# Designing a minibinder against a Planctomycetota DinB superfamily protein

The target was a DinB superfamily protein from Planctomycetota, possibly a single domain of it.

Target sequence: MPKLRRLKLESLDQVIDEVTRLRDHPYSRGGQWNLSQLCEHLTGTMRIGLDGSVKPFPWLLRATLGNLMFWLFASRVVRGVNGMKTLPQLEPAPSEADDPEAIERCLSTLREARDRREPLPPYPFTTSITNDRWRQMMVVHSQHHLEFLKPIAG

Starting binder sequence: SEEDEAEDLMYDLLQLHKPLASKDGVDVEKNPAMLFMQDQLGNTNLSPEEAAEAERRRARRAARRQ

All structures and outcomes here are computed predictions, with no affinity measurements behind them.

## 1. Q38E and E50D

With Q38E in helix 2 and E50D in helix 3, the design ranked better than the starting binder. Glu38 still lay against the target's Met84 but lacked the glutamine's hydrogen bond to the Lys85 backbone. The shorter Asp50 kept the target's Met1 and let go of Pro2. An acid near Lys85 may be favorable, but neither change was tested alone. This became the working design.

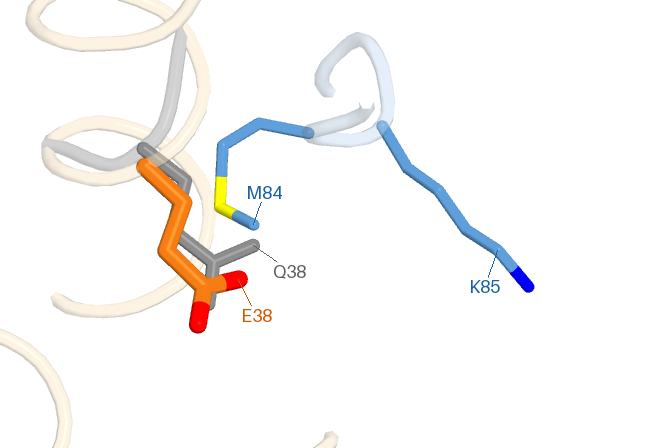
Q38E beside the target's Met84 and Lys85, with the old side chain in gray, the new one in orange and target residues in blue. Each close-up shows one of several predicted models, with close polar atoms joined by dashes; only those that persist from model to model count as bonds in the text.

## 2. N31D

The predicted effect of N31D, in the loop before helix 2, was positive. Asparagine and aspartate both only grazed the target's Phe57, so direct contacts did not explain the gain. Elsewhere, the binder's Val26 settled against Phe57 as its Ala21 moved off it. Asp31 joined the working design.

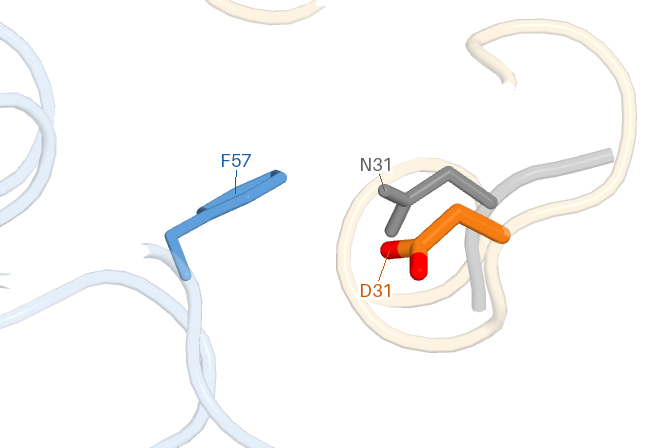
N31D with the target's Phe57.

## 3. A6D and H17F

Combining A6D and H17F in helix 1 gave a design that ranked worse. Ala6 had rested on the target's Val77, whereas aspartate only brushed Val77, Val78 and Arg79. Phe17 kept the histidine's partners on the target: Phe57, Leu61, Leu65 and Met69. A charge beside two valines may have been costly, though this pair alone could not show that. Both changes were dropped.

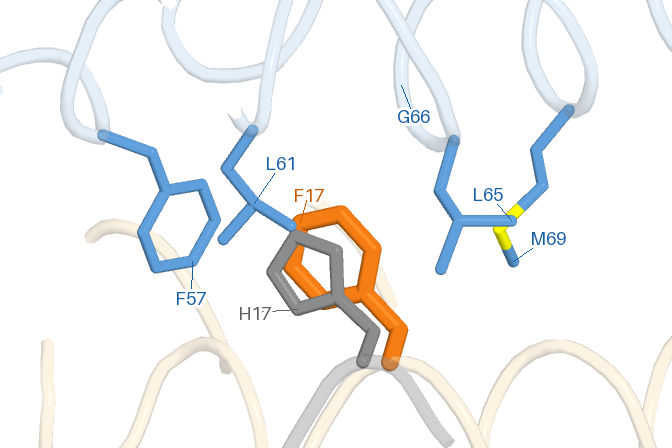
H17F among the target's Phe57, Leu61, Leu65 and Met69.

## 4. P32K

P32K, at the start of helix 2, was predicted to diminish binding. Proline had made little contact with the target's Val54 and Leu87, while lysine leaned on Leu87 and hydrogen-bonded to Gln89. The added contacts did not account for the decline. Proline often suits the first turn of a helix, so its value may have been structural. Pro32 stayed.

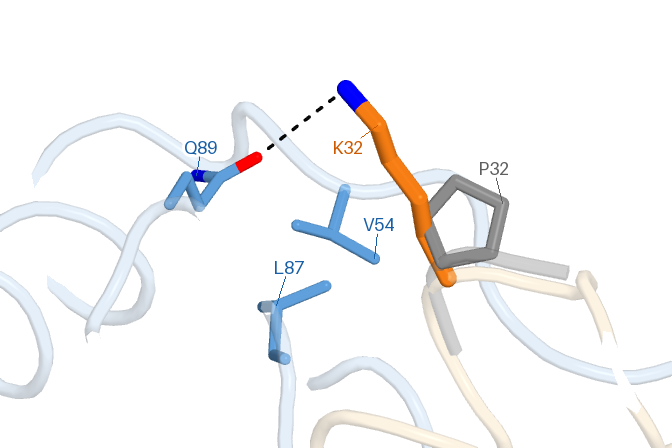
P32K near the target's Val54, Leu87 and Gln89.

## 5. H17F

On its own, H17F left the ranking about level and was not adopted. Phenylalanine covered the same target patch as histidine (Phe57, Leu61, Leu65 and Met69), which suggested that either ring could fill the site. The result also pointed to A6D as the likelier liability in design 3.

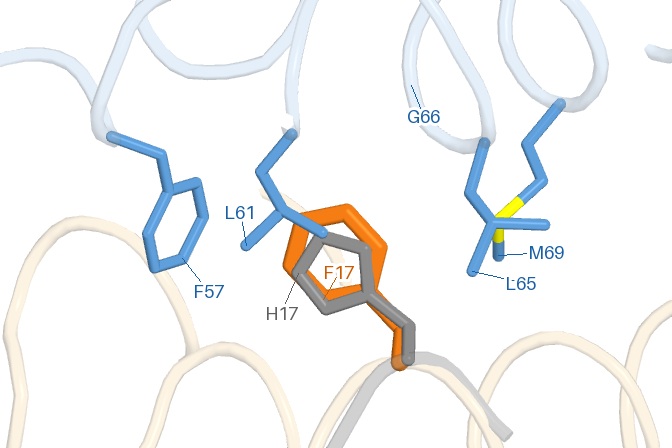
H17F facing the target's Phe57, Leu61, Leu65 and Met69.

## 6. Q40N and L46Q

Q40N in helix 2 and L46Q in the following loop had a strongly negative predicted effect. Gln40 had hydrogen-bonded to the target's Tyr123 and sat against Phe125 and Met137; the shorter asparagine met Phe70 and His141 instead. Gln46 kept the target's Phe148 but traded the leucine's packing on Met1 and Pro2 for hydrogen bonds to Asn82 and the Gly83 backbone. Lost reach at 40 or lost hydrophobic packing at 46 could each have been responsible. Neither change was kept.

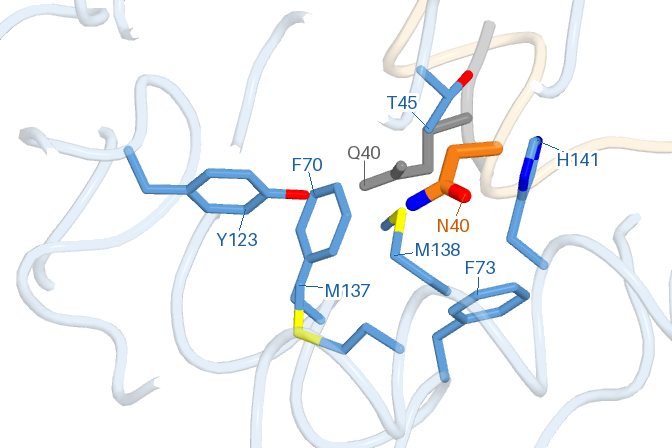
Q40N amid the target's Phe70, Tyr123, Met137 and His141.

## 7. A54Q

The design carrying A54Q in helix 3 ranked worse and was set aside. Alanine had fitted against the target's Asn82, but glutamine barely reached either Asn82 or Met1. The binder's Glu7 also lost a hydrogen bond to Asn82, so the larger side chain may have disturbed the fit around that residue.

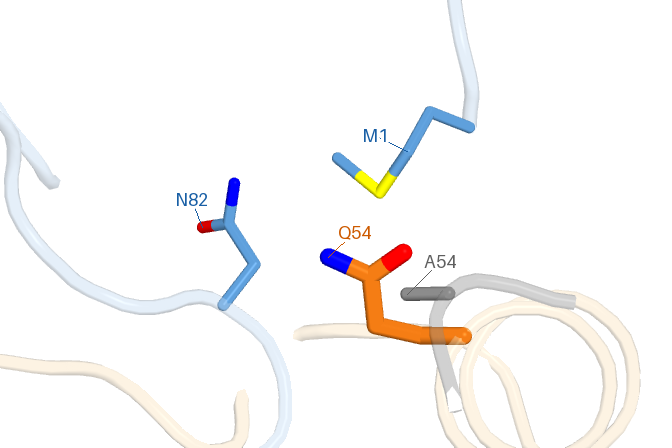
A54Q next to the target's Met1 and Asn82.

## 8. L14M and N43I

Together, L14M in helix 1 and N43I in the loop after helix 2 had little predicted effect. Met14 kept the target's Met84 and exchanged Met69 for Val81. Ile43 gave up the asparagine's side-chain hydrogen bonds to the target's Gly80, Asn82 and His144, but packed more widely, reaching Phe148. Its backbone still paired with Val81 and now also with Gly83 and Met84. These gains may have offset the lost polar bonds. The working design was unchanged.

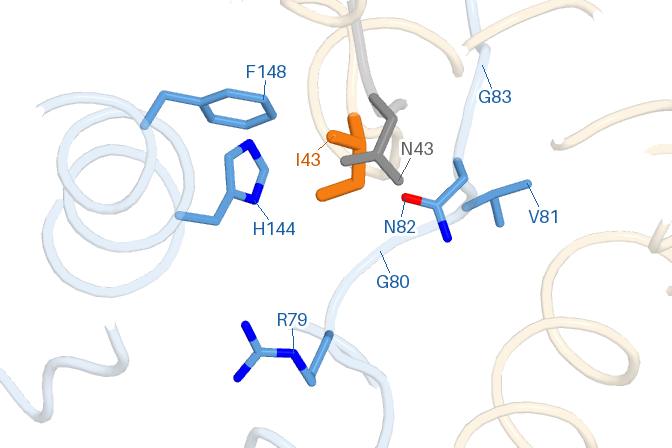
N43I along the target's Arg79 to Gly83 loop, with His144 and Phe148.

## 9. L46M

L46M, in the loop before helix 3, ranked about the same as the working design. Methionine held on to the target's Met1 and Phe148 and picked up Asn82, while the Pro2 contact and a backbone hydrogen bond to Gln32 disappeared. Another flexible hydrophobic side chain seemed acceptable here, but Leu46 was retained.

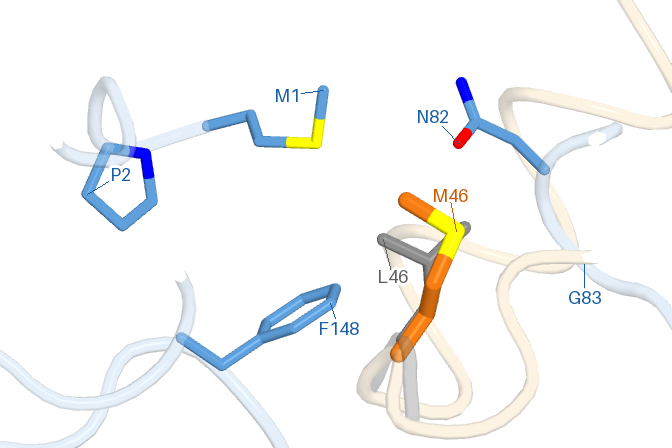
L46M between the target's Met1, Pro2, Asn82 and Phe148.

## 10. E7Y

E7Y in helix 1 was predicted to diminish binding sharply. Glutamate had hydrogen-bonded to both the backbone and the side chain of the target's Asn82. Tyrosine still touched Val81 and Asn82 but made neither bond, suggesting that packing could not replace the carboxylate's hold on this loop. The change was discarded.

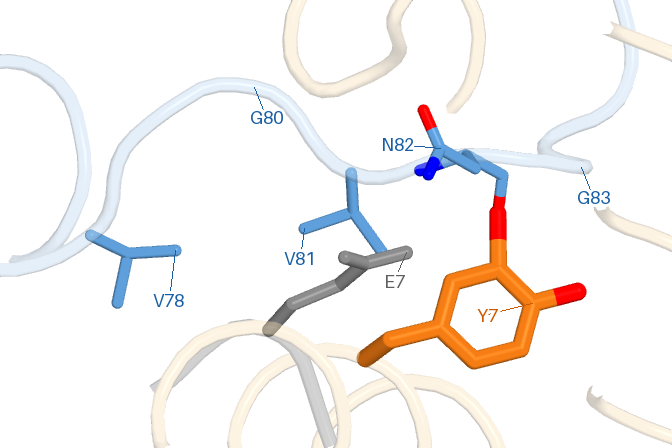
E7Y against the target's Val81 and Asn82.

## 11. L16Y and E38N

Pairing L16Y in helix 1 with E38N in helix 2 ranked far worse. Leu16 had lain on the target's Leu65, while tyrosine found no stable partner, and the binder's neighboring His17 lost Phe57 and Leu61. Asn38 kept the Met84 contact and the hydrogen bond to the Lys85 backbone, which Glu38 also made in the working design, but no longer packed on Lys85. Looser helix 1 packing or the missing negative charge could have mattered. Both changes were dropped.

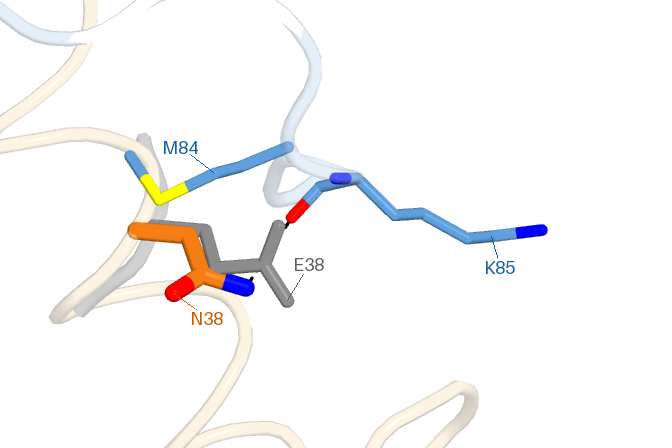
E38N by the target's Met84 and Lys85.

## 12. A6I and E55G

The predicted effect of A6I in helix 1 with E55G in helix 3 was roughly neutral. Isoleucine lost the alanine's contact with the target's Val77 and only skimmed Val78. Glycine removed the glutamate's hydrogen bond to the target's Gly83 backbone and had no lasting contact of its own. Unless the changes offset each other, that bond was worth little. Neither was carried forward.

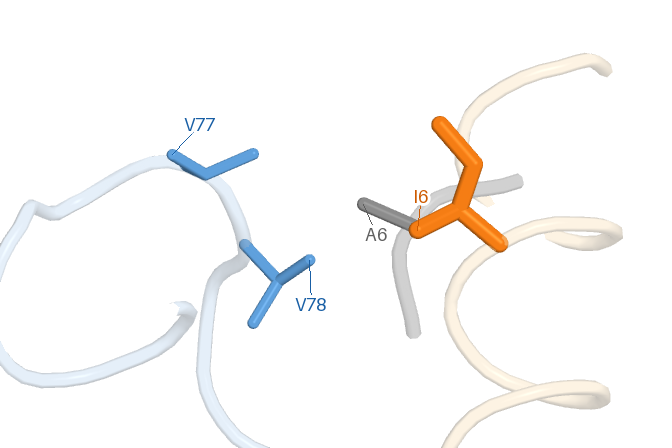
A6I near the target's Val77 and Val78.

## 13. E55L

E55L in helix 3 was predicted to boost binding. Leucine replaced the hydrogen bond to the target's Gly83 backbone with packing against Asn82 and Gly83. Since glycine had removed the same bond without a gain in design 12, the benefit probably came from covering this loop with a nonpolar side chain. Leu55 entered the working design.

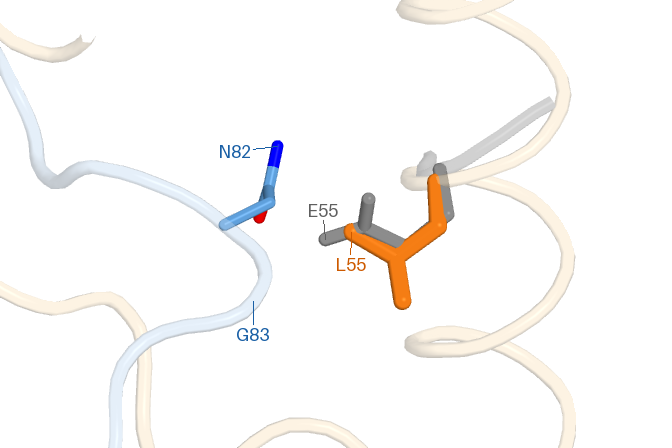
E55L over the target's Asn82 and Gly83.

## 14. E53D

Shortening a helix 3 side chain with E53D made no real difference to the ranking. Both acids had only a glancing contact with the target's Met1, so length probably mattered little at this edge of the interface. Glu53 remained.

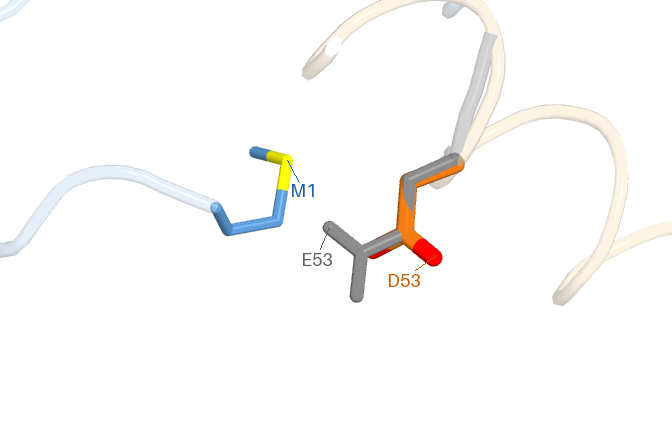
E53D with the target's Met1.

## 15. F36Y

With F36Y in helix 2, predicted binding held steady. Tyrosine occupied the same target pocket, lined by Thr45, Ile48, Leu87, Leu90, Tyr123, Pro124 and Phe125, and added hydrogen bonds to Tyr123 and the Thr45 backbone. Those bonds may only have repaid the cost of burying a hydroxyl. The working design kept Phe36.

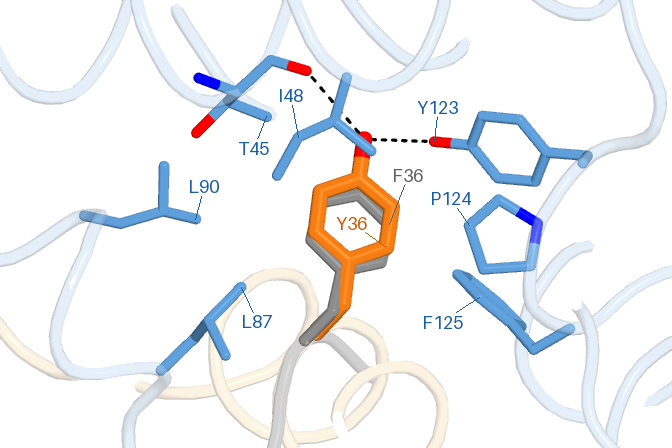
F36Y among the target's Thr45, Ile48, Leu87, Leu90, Tyr123, Pro124 and Phe125.

## 16. E53V

E53V in helix 3 ranked on a par with the working design and was not taken up. Valine lacked even the glutamate's faint contact with the target's Met1. Alongside design 14, this suggested that neither charge nor length mattered much here.

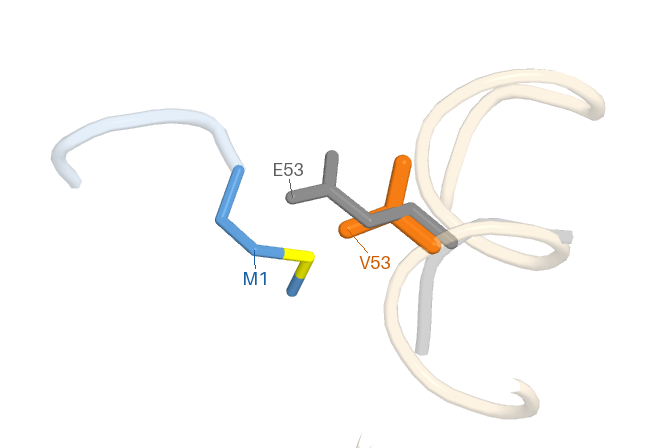
E53V and the target's Met1.

## 17. E7F

For E7F in helix 1, the predicted effect was strongly negative. Phenylalanine left the target's Val81 and Asn82 for Arg79 and Gly80, giving up the glutamate's hydrogen bonds, and the binder's Leu55 also came off Asn82. As with tyrosine, the missing bonds to Asn82 were the likely cause, though ring bulk may have contributed. Glu7 stayed.

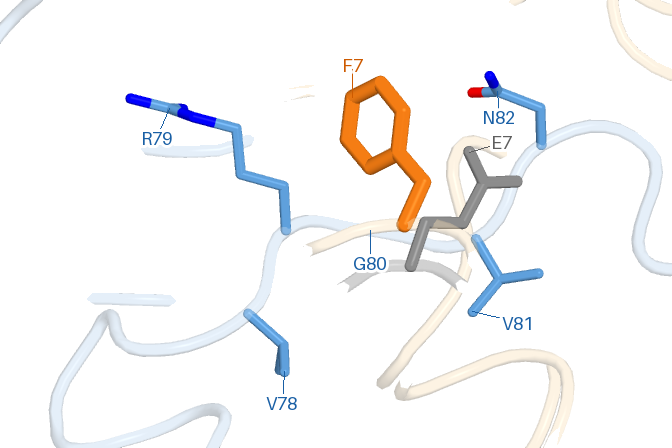
E7F beside the target's loop from Val78 to Asn82.

## The final design

Design 13 was the best overall, carrying N31D, Q38E, E50D and E55L. It ranked far better than the starting binder, and its interface was predicted with confidence.

Final binder sequence: SEEDEAEDLMYDLLQLHKPLASKDGVDVEKDPAMLFMEDQLGNTNLSPEDAAEALRRRARRAARRQ

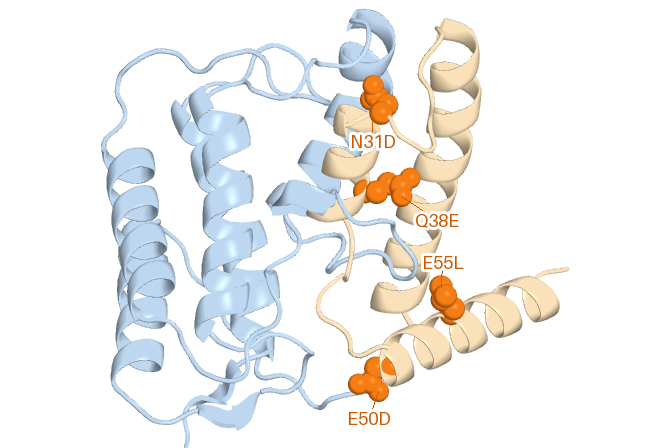
The final complex, with the target in pale blue, the binder in pale orange and the side chains that differ from the start as orange spheres.

## What this target wants from a binder

The predictions favored a close fit around the target's Val81 to Lys85 loop. On the binder, that meant hydrogen-bonding glutamate at 7, small alanine at 54 and nonpolar leucine at 55, all facing the target's Asn82, with the backbones of Leu41 and Asn43 pairing with its Val81.

The models placed binder Met10, Leu13, Leu14, His17 and Met37 on the hydrophobic surface around the target's Met69, and Phe36 in the pocket by Tyr123 and Phe125. Either ring tried at 17 or 36 served about equally, as did leucine or methionine at 46. Position 53 appeared permissive. Asp31 and the pair Glu38 and Asp50 were favored for less clear reasons.

The predictions argued against aromatic rings at 7, glutamine at 54, lysine in place of Pro32 and probably aspartate at 6. The pairs Q40N with L46Q and L16Y with E38N were also strongly disfavored, so keeping Gln40, Leu46, Leu16 and Glu38 was the cautious choice.